# Antibody vs. an archaeal small heat shock protein domain: what each swap does at the interface

The target is an SHSP domain-containing protein from Archaea, possibly one domain of a longer chain. Small heat shock proteins are chaperones that help keep unfolding proteins from clumping.

Target sequence: MEPLTHVEEIEDSIIIYVDLPFVRKEDISIYLRGRLLEISAVTKVSVEKFNFGVFHRREEMKKFRKVFSLPYEVEPHSAKAKYQNGILKITLKKKVKREEIKVR

The binder is an antibody Fv, with a heavy and a light variable domain. Starting sequence: VH: EVQLVQSGPEVKKPGASIKVSCRASGYTFTDHDITWVRQAPGQGLEWMGWINPNLGFTNSAQKFQGRVTMTTDTSTSTAYMEVRSLRSDDTAVYYCARIDLDPLSEDQLSYWGQGTLVTVSS VL: DIVMTQSPLSLPVTLGQPASISCRSSRGVVDDDGYTWLNWFQQRPGQSPRRLIHNASNRDSGVPDRFSGSGSRTDFTLKISRVEAEDVGVYYCMQSLEARYTFGQGTKVEIK

Residues are numbered straight along each chain as shown. All the structures here, and every verdict on binding, are computed predictions; nothing has been measured.

The site has two characters. One part is greasy: target Val7, Ile14, Ile16, Val18, Ile39 and Phe68, with Leu70 and Pro71 in a nearby loop. The other is strongly basic: target Arg33, Arg35, Arg65 and Lys66, with Leu36 among them and acidic Glu2 near Lys66. At the start, heavy CDR2 covers the greasy part with Trp50, Leu55 and Phe57. Heavy CDR3 and the light chain face the arginines, and heavy Asp31 pairs with target Lys66.

Each trial below is compared with the current lead, meaning the best design so far.

## 1. Light D33E

Given light D33E, the model would expect binding that is improved, so this becomes the current lead. Light residue 33 sits in CDR1. Asp33 only grazes target Leu32 and Arg33, and Glu33 only grazes Leu32, so the swap keeps the negative charge without adding a firm contact of its own. The visible gains are in the heavy chain: Asp102 now forms a salt bridge with target Arg33 and packs on Leu36, and Leu104 packs on Arg33, while Pro103 lets go of Arg33. How the light-chain swap leads to those shifts isn't clear from the contacts.

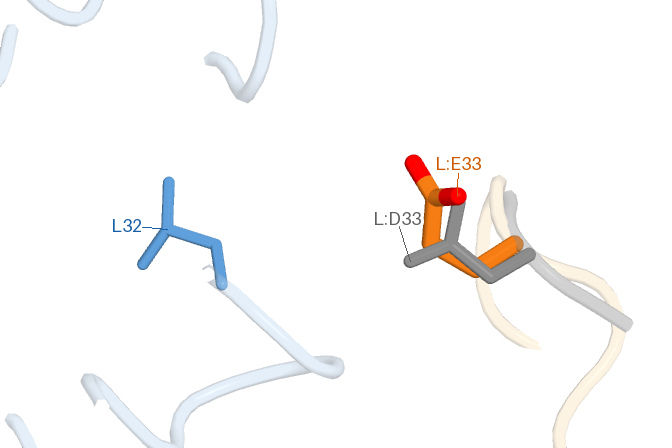
Light D33E with target Leu32: old side chain gray, new one orange, target blue, and the old binder laid onto the new pose. Here and below, any dashes link polar atoms that lie close in one sampled model; the description keeps to bonds found in a majority of the models.

## 2. Heavy D102N

Basically, heavy D102N pushes predicted binding downward, and the current lead stays. Asp102, in heavy CDR3, forms salt bridges with target Arg33 and Arg65 and packs on Leu36. Asn102 is almost the same size but neutral, and the model can't place it with confidence. The likely reason is the lost charge, since asparagine can't form a salt bridge with either arginine.

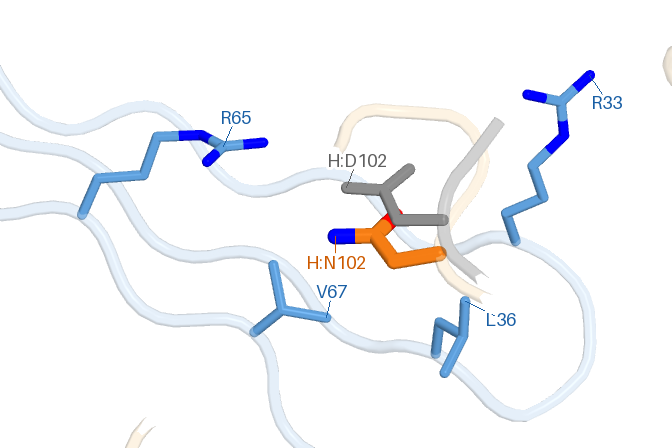
Heavy D102N, with target Arg33, Leu36, Arg65 and Val67.

## 3. Heavy D31N / light L97P

Looked at heavy D31N / light L97P today. Predicted call: the pair reduces binding, so the current lead stays. Heavy Asp31, in CDR1, has a salt bridge with target Lys66, though it also sits near Glu2, a like charge. Asn31 eases that clash but keeps only a hydrogen bond to Lys66. In light CDR3, Leu97 makes a backbone hydrogen bond to target Arg35, which Pro97 loses. Either loss could contribute, and nothing here separates them.

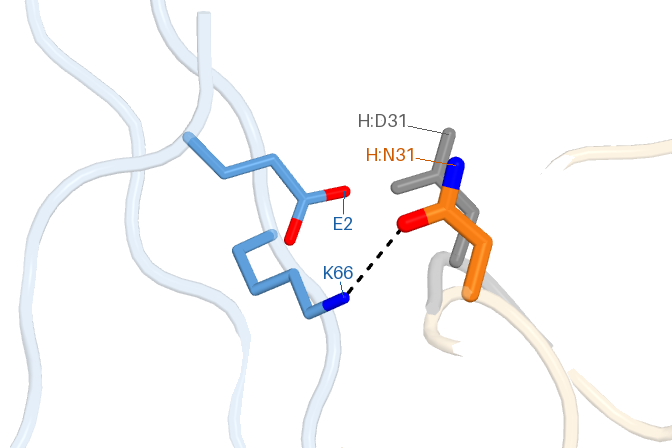
Heavy D31N, with target Glu2 and Lys66.

## 4. Heavy S105K

In the heavy S105K variant, predicted recognition of the target is poorer, and the current lead stays. Neither Ser105 nor Lys105, in heavy CDR3, has a steady contact with the target. The changes are next door: heavy Asp102 loses its salt bridge with target Arg33 and its packing on Leu36, while light Asp31 picks up a salt bridge with Arg33. One plausible reading is that a positive charge added to a loop facing arginines is unhelpful in this setting.

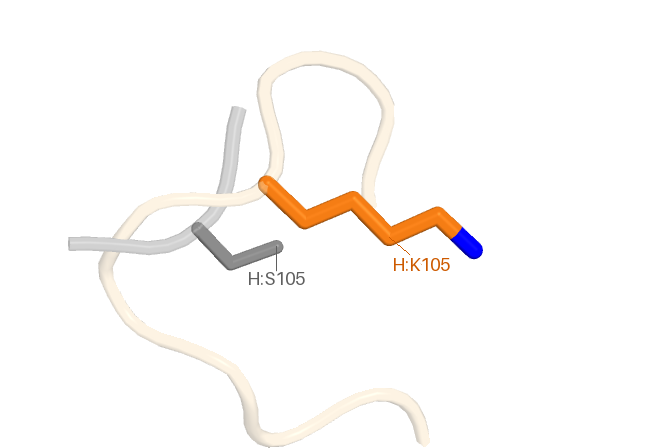
Heavy S105K, with no target residue close enough to be drawn.

## 5. Heavy N52K / heavy L55T / light Y101S

Under heavy N52K / heavy L55T / light Y101S, predicted affinity for the target goes down, and by a lot. The current lead stays. Heavy Leu55, in CDR2, packs on target Thr5, Val7 and Phe68; threonine is smaller and more polar. Light Tyr101, in CDR3, hydrogen-bonds to target Arg35, and serine is much shorter. Heavy Asn52 had only slight contact with Phe68 and Ser69. None of the three new side chains is placed confidently. Losing greasy surface at 55 is a reasonable suspect, but the trial can't assign blame.

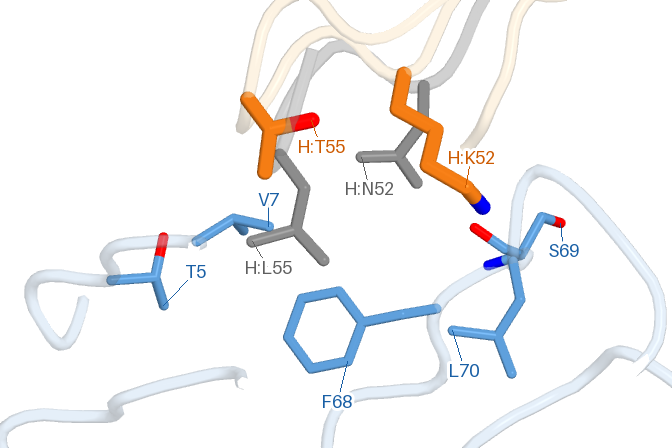
Heavy N52K and L55T laid onto the earlier design's pose, with target Thr5, Val7, Phe68, Ser69 and Leu70.

## 6. Light A99I

For light A99I, the model expects binding to fall sharply, and the current lead stays. Ala99 is a small residue in light CDR3 that packs on target Arg35. Isoleucine is greasy too, but considerably bulkier, and its position can't be trusted in the model. Since this is the only swap, size is the likely problem: the spot beside Arg35 probably has little room to spare.

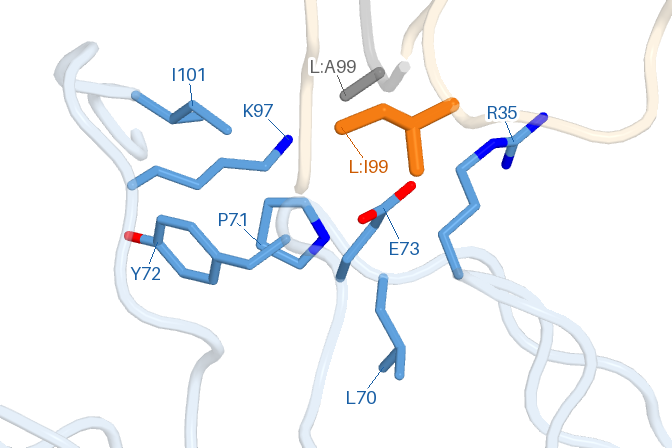
Light A99I, with target Arg35, Leu70, Pro71, Tyr72, Glu73, Lys97 and Ile101.

## 7. Heavy N54W / light W37Y

Given heavy N54W / light W37Y, the model would expect binding that is improved, and the pair becomes the current lead. Heavy Asn54, in CDR2, packs only on target Phe68. Trp54 reaches Thr5, Val18, Ile39, Phe64, Lys66 and Phe68, a broad aromatic surface over a mostly greasy patch. Heavy Leu55 and Phe57 both add packing on Ile16, and heavy Thr30 gains a hydrogen bond to Lys66. Meanwhile light Trp37, in CDR1, packs on Arg33, Gly34 and Leu36, and Tyr37 keeps only slight contact with the first two. The new contacts favor Trp54 as the source of the gain, but the two swaps weren't tested apart.

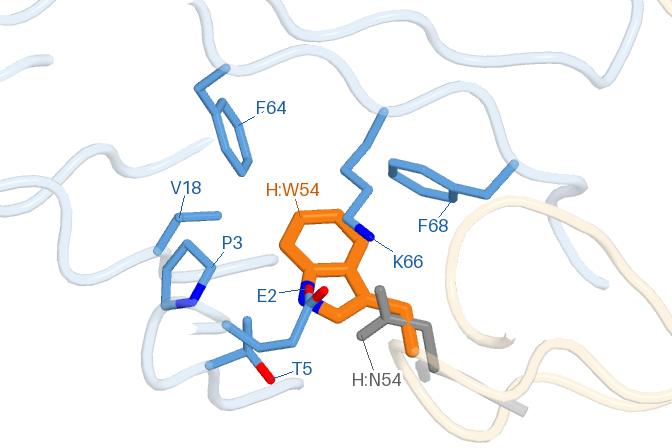
Heavy N54W, with target Glu2, Pro3, Thr5, Val18, Phe64, Lys66 and Phe68.

## 8. Heavy T30S / heavy F57N / light Y35R

Basically, heavy T30S / heavy F57N / light Y35R pushes predicted binding far downward, and the current lead stays. Heavy Phe57, in CDR2, packs on target Val7, Ile14, Ile16, Phe68 and Pro71, and asparagine is a small polar stand-in for it. Heavy Thr30, in CDR1, hydrogen-bonds to Glu2 and Lys66. Light Tyr35, also in CDR1, lightly touches Arg33, where arginine would bring a like charge. None of the replacements has a reliable position, and the three effects can't be separated.

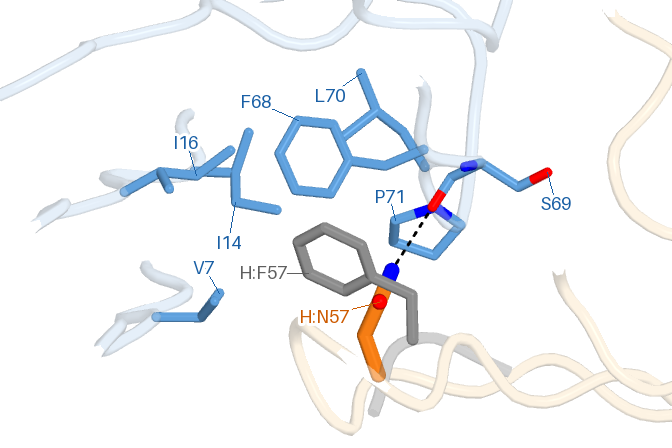
Heavy F57N, with target Val7, Ile14, Ile16, Phe68, Ser69, Leu70 and Pro71.

## 9. Heavy D33T / heavy N59R / light Y101Q

Looked at heavy D33T / heavy N59R / light Y101Q today. Predicted call: the set greatly reduces binding, and the current lead stays. Heavy Asp33, in CDR1, loses its hydrogen bond to target Ser69 on becoming threonine. Light Tyr101 loses its hydrogen bond to Arg35 on becoming glutamine. Heavy Arg59, in CDR2, does keep Asn59's hydrogen bond to the backbone of Pro71 and adds packing on Pro71 and Tyr72. Heavy Asp102 also drops its salt bridge with Arg65. Several polar links go at once, so no single swap can be blamed.

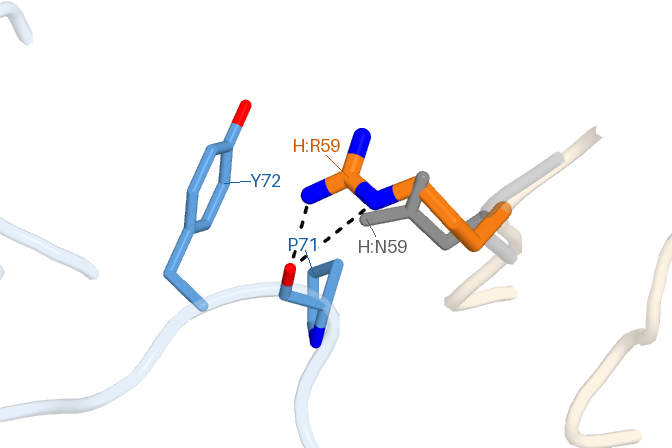
Heavy N59R, with target Pro71 and Tyr72.

## 10. Heavy F57Y

In the heavy F57Y variant, predicted recognition of the target is much poorer, and the current lead stays. This swap stands alone: Phe57 and tyrosine are both aromatic and differ by one hydroxyl group. Phe57 packs on target Val7, Ile14, Ile16, Phe68 and Pro71, whereas Tyr57 can't be placed with confidence. The likely reason is that the extra polar group is a poor match for such greasy surroundings.

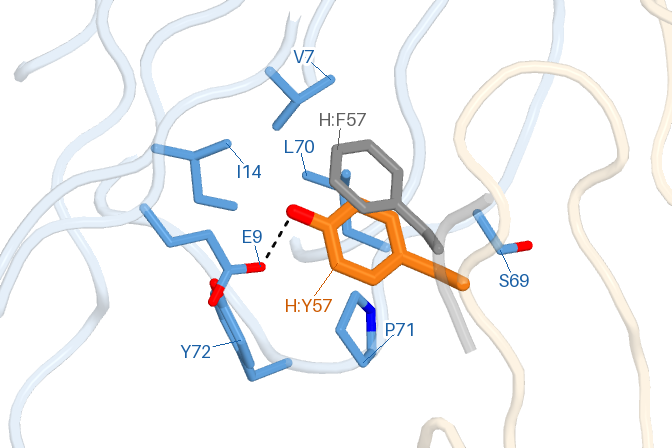
Heavy F57Y, with target Val7, Glu9, Ile14, Ser69, Leu70, Pro71 and Tyr72.

## 11. Heavy D102N / heavy S105K / light E98D

Under heavy D102N / heavy S105K / light E98D, predicted affinity for the target goes up, and the trio becomes the current lead. Heavy Asn102 gives up the salt bridges with target Arg33 and Arg65 but still packs on Leu36. Heavy Lys105 now hydrogen-bonds to the backbone of Val67 and packs on it. Heavy Leu104 adds packing on Tyr31 and a backbone hydrogen bond to Arg65. In light CDR3, Asp98 loses a backbone hydrogen bond to Arg35 but also leaves a like-charge encounter with Glu73. Heavy D102N and S105K each ranked worse alone on an earlier lead, so the gain probably depends on the combination or the changed background.

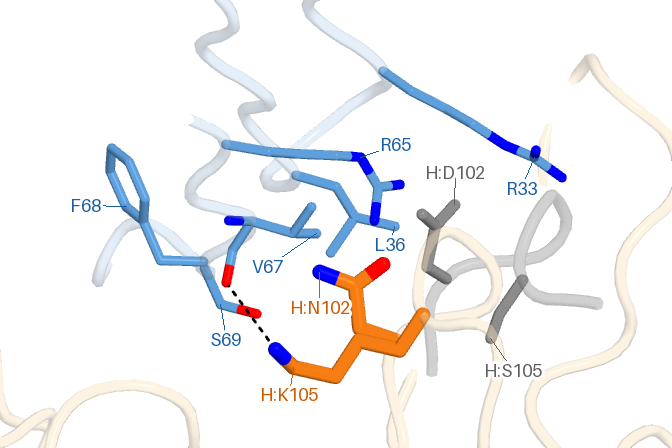
Heavy D102N and S105K, with target Arg33, Leu36, Arg65, Val67, Phe68 and Ser69.

## 12. Heavy P103S

For heavy P103S, the model expects binding to fall sharply, and the current lead stays. Pro103, in heavy CDR3, packs on target Leu36; Ser103 only grazes Arg33. The neighbors suffer too: Leu104 loses its backbone hydrogen bond to Arg65 and its packing on Val67, and Lys105 loses Val67 and ends up near Arg65, a like charge. Serine is smaller and more polar, which probably suits Leu36 less well.

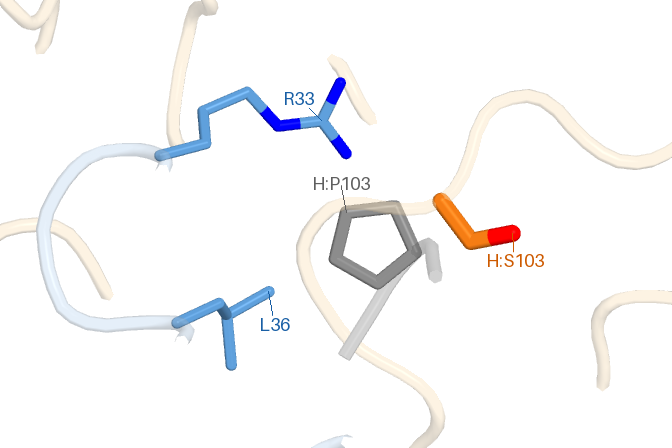
Heavy P103S, with target Arg33 and Leu36.

## 13. Heavy W54Y

Given heavy W54Y, the model would expect binding that is greatly diminished, and the current lead stays. Tyr54 still packs on target Thr5, Lys66 and Phe68, and it gains packing on Glu2 and a hydrogen bond to the backbone of Pro3. What it gives up is Val18, Ile39 and Phe64. Tyrosine is smaller than tryptophan, and the new polar link apparently doesn't make up for that lost greasy contact.

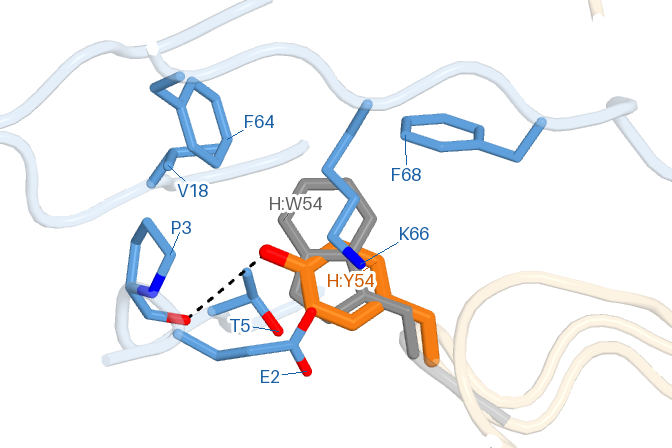
Heavy W54Y, with target Glu2, Pro3, Thr5, Val18, Phe64, Lys66 and Phe68.

## 14. Heavy L104G

Basically, heavy L104G pushes predicted binding downward, and the current lead stays. Leu104 packs on target Tyr31, Leu36 and Val67 and makes a backbone hydrogen bond to Arg65. Gly104 has no steady contact, and Lys105 loses its hold on Val67. Heavy Asp33 does regain its hydrogen bond to Ser69. With no side chain, glycine can't replace leucine's packing, which probably explains the drop.

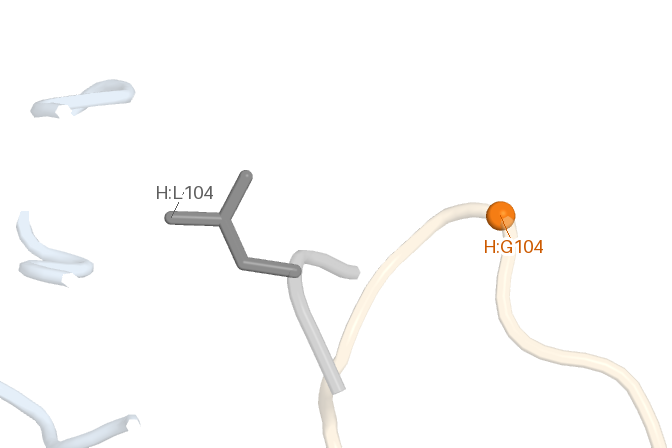
Heavy L104G, with the old binder laid onto the new pose and no target residue close enough to be drawn.

## 15. Heavy D31Q / heavy T58F / heavy N59T

Looked at heavy D31Q / heavy T58F / heavy N59T today. Predicted call: the trio greatly reduces binding, and the current lead stays. Neutral Gln31 packs on target Lys66 but can't keep Asp31's salt bridge. Thr59 only grazes Pro71, losing Asn59's hydrogen bond to its backbone. Phe58 finds no steady contact, where Thr58 had little to lose. The two lost polar links are plausible causes, but they can't be weighed separately.

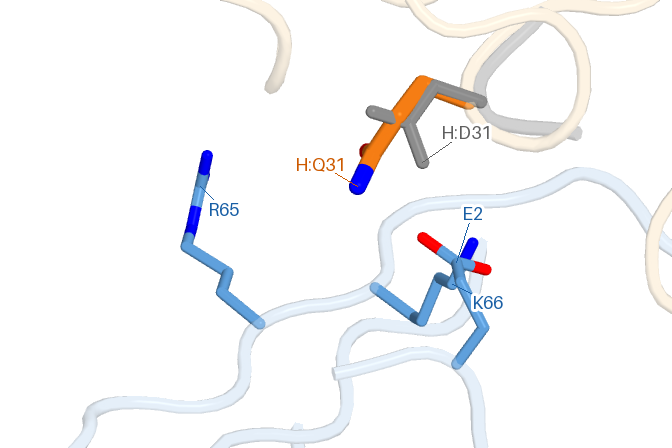
Heavy D31Q, with target Glu2, Arg65 and Lys66.

## The final design

The overall best is the design from trial 11, and it is predicted to bind far better than the start. It carries heavy N54W / D102N / S105K and light D33E / W37Y / E98D. Confidence in its modelled interface is only moderate.

Final sequence: VH: EVQLVQSGPEVKKPGASIKVSCRASGYTFTDHDITWVRQAPGQGLEWMGWINPWLGFTNSAQKFQGRVTMTTDTSTSTAYMEVRSLRSDDTAVYYCARIDLNPLKEDQLSYWGQGTLVTVSS VL: DIVMTQSPLSLPVTLGQPASISCRSSRGVVDDEGYTYLNWFQQRPGQSPRRLIHNASNRDSGVPDRFSGSGSRTDFTLKISRVEAEDVGVYYCMQSLDARYTFGQGTKVEIK

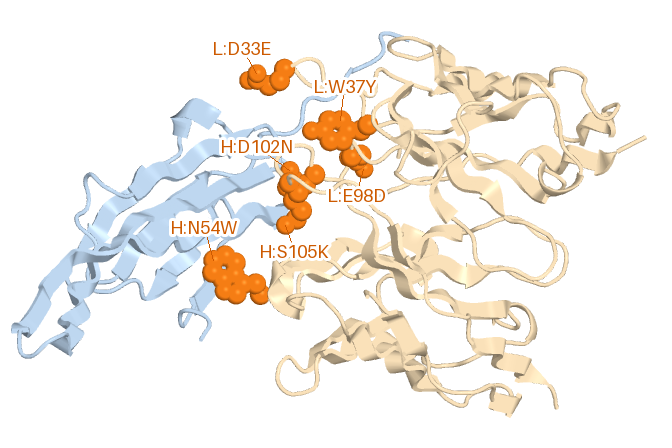
The whole final complex, target pale blue and binder pale orange, with side chains that differ from the start as orange spheres.

## What this target wants from a binder

The predictions favor a large, greasy heavy CDR2. Position 57 wants phenylalanine: even tyrosine is predicted to cost a lot. Position 54 favors tryptophan over tyrosine, and probably over the original asparagine, though that gain came paired with a light-chain swap. Leucine at 55 looks worth keeping, but its only test was in a group.

In heavy CDR3, keep proline at 103 and leucine at 104, which cover target Leu36 and its neighbors. Positions 102 and 105 depend on context: asparagine and lysine each look unfavorable alone on an earlier lead, yet they belong to a favorable trio later. Test them together.

Around the basic residues, small and polar details seem to matter. Light position 99 wants a small side chain; isoleucine is predicted to be much worse. Heavy Asp31, with its salt bridge to Lys66, heavy Asn59 and light Tyr101 are all sensible to keep, although each was changed only alongside other residues. Light position 33 favors glutamate over aspartate, for reasons the contacts don't settle.

Above all, avoid putting polar groups against the greasy patch, or bulk beside target Arg35.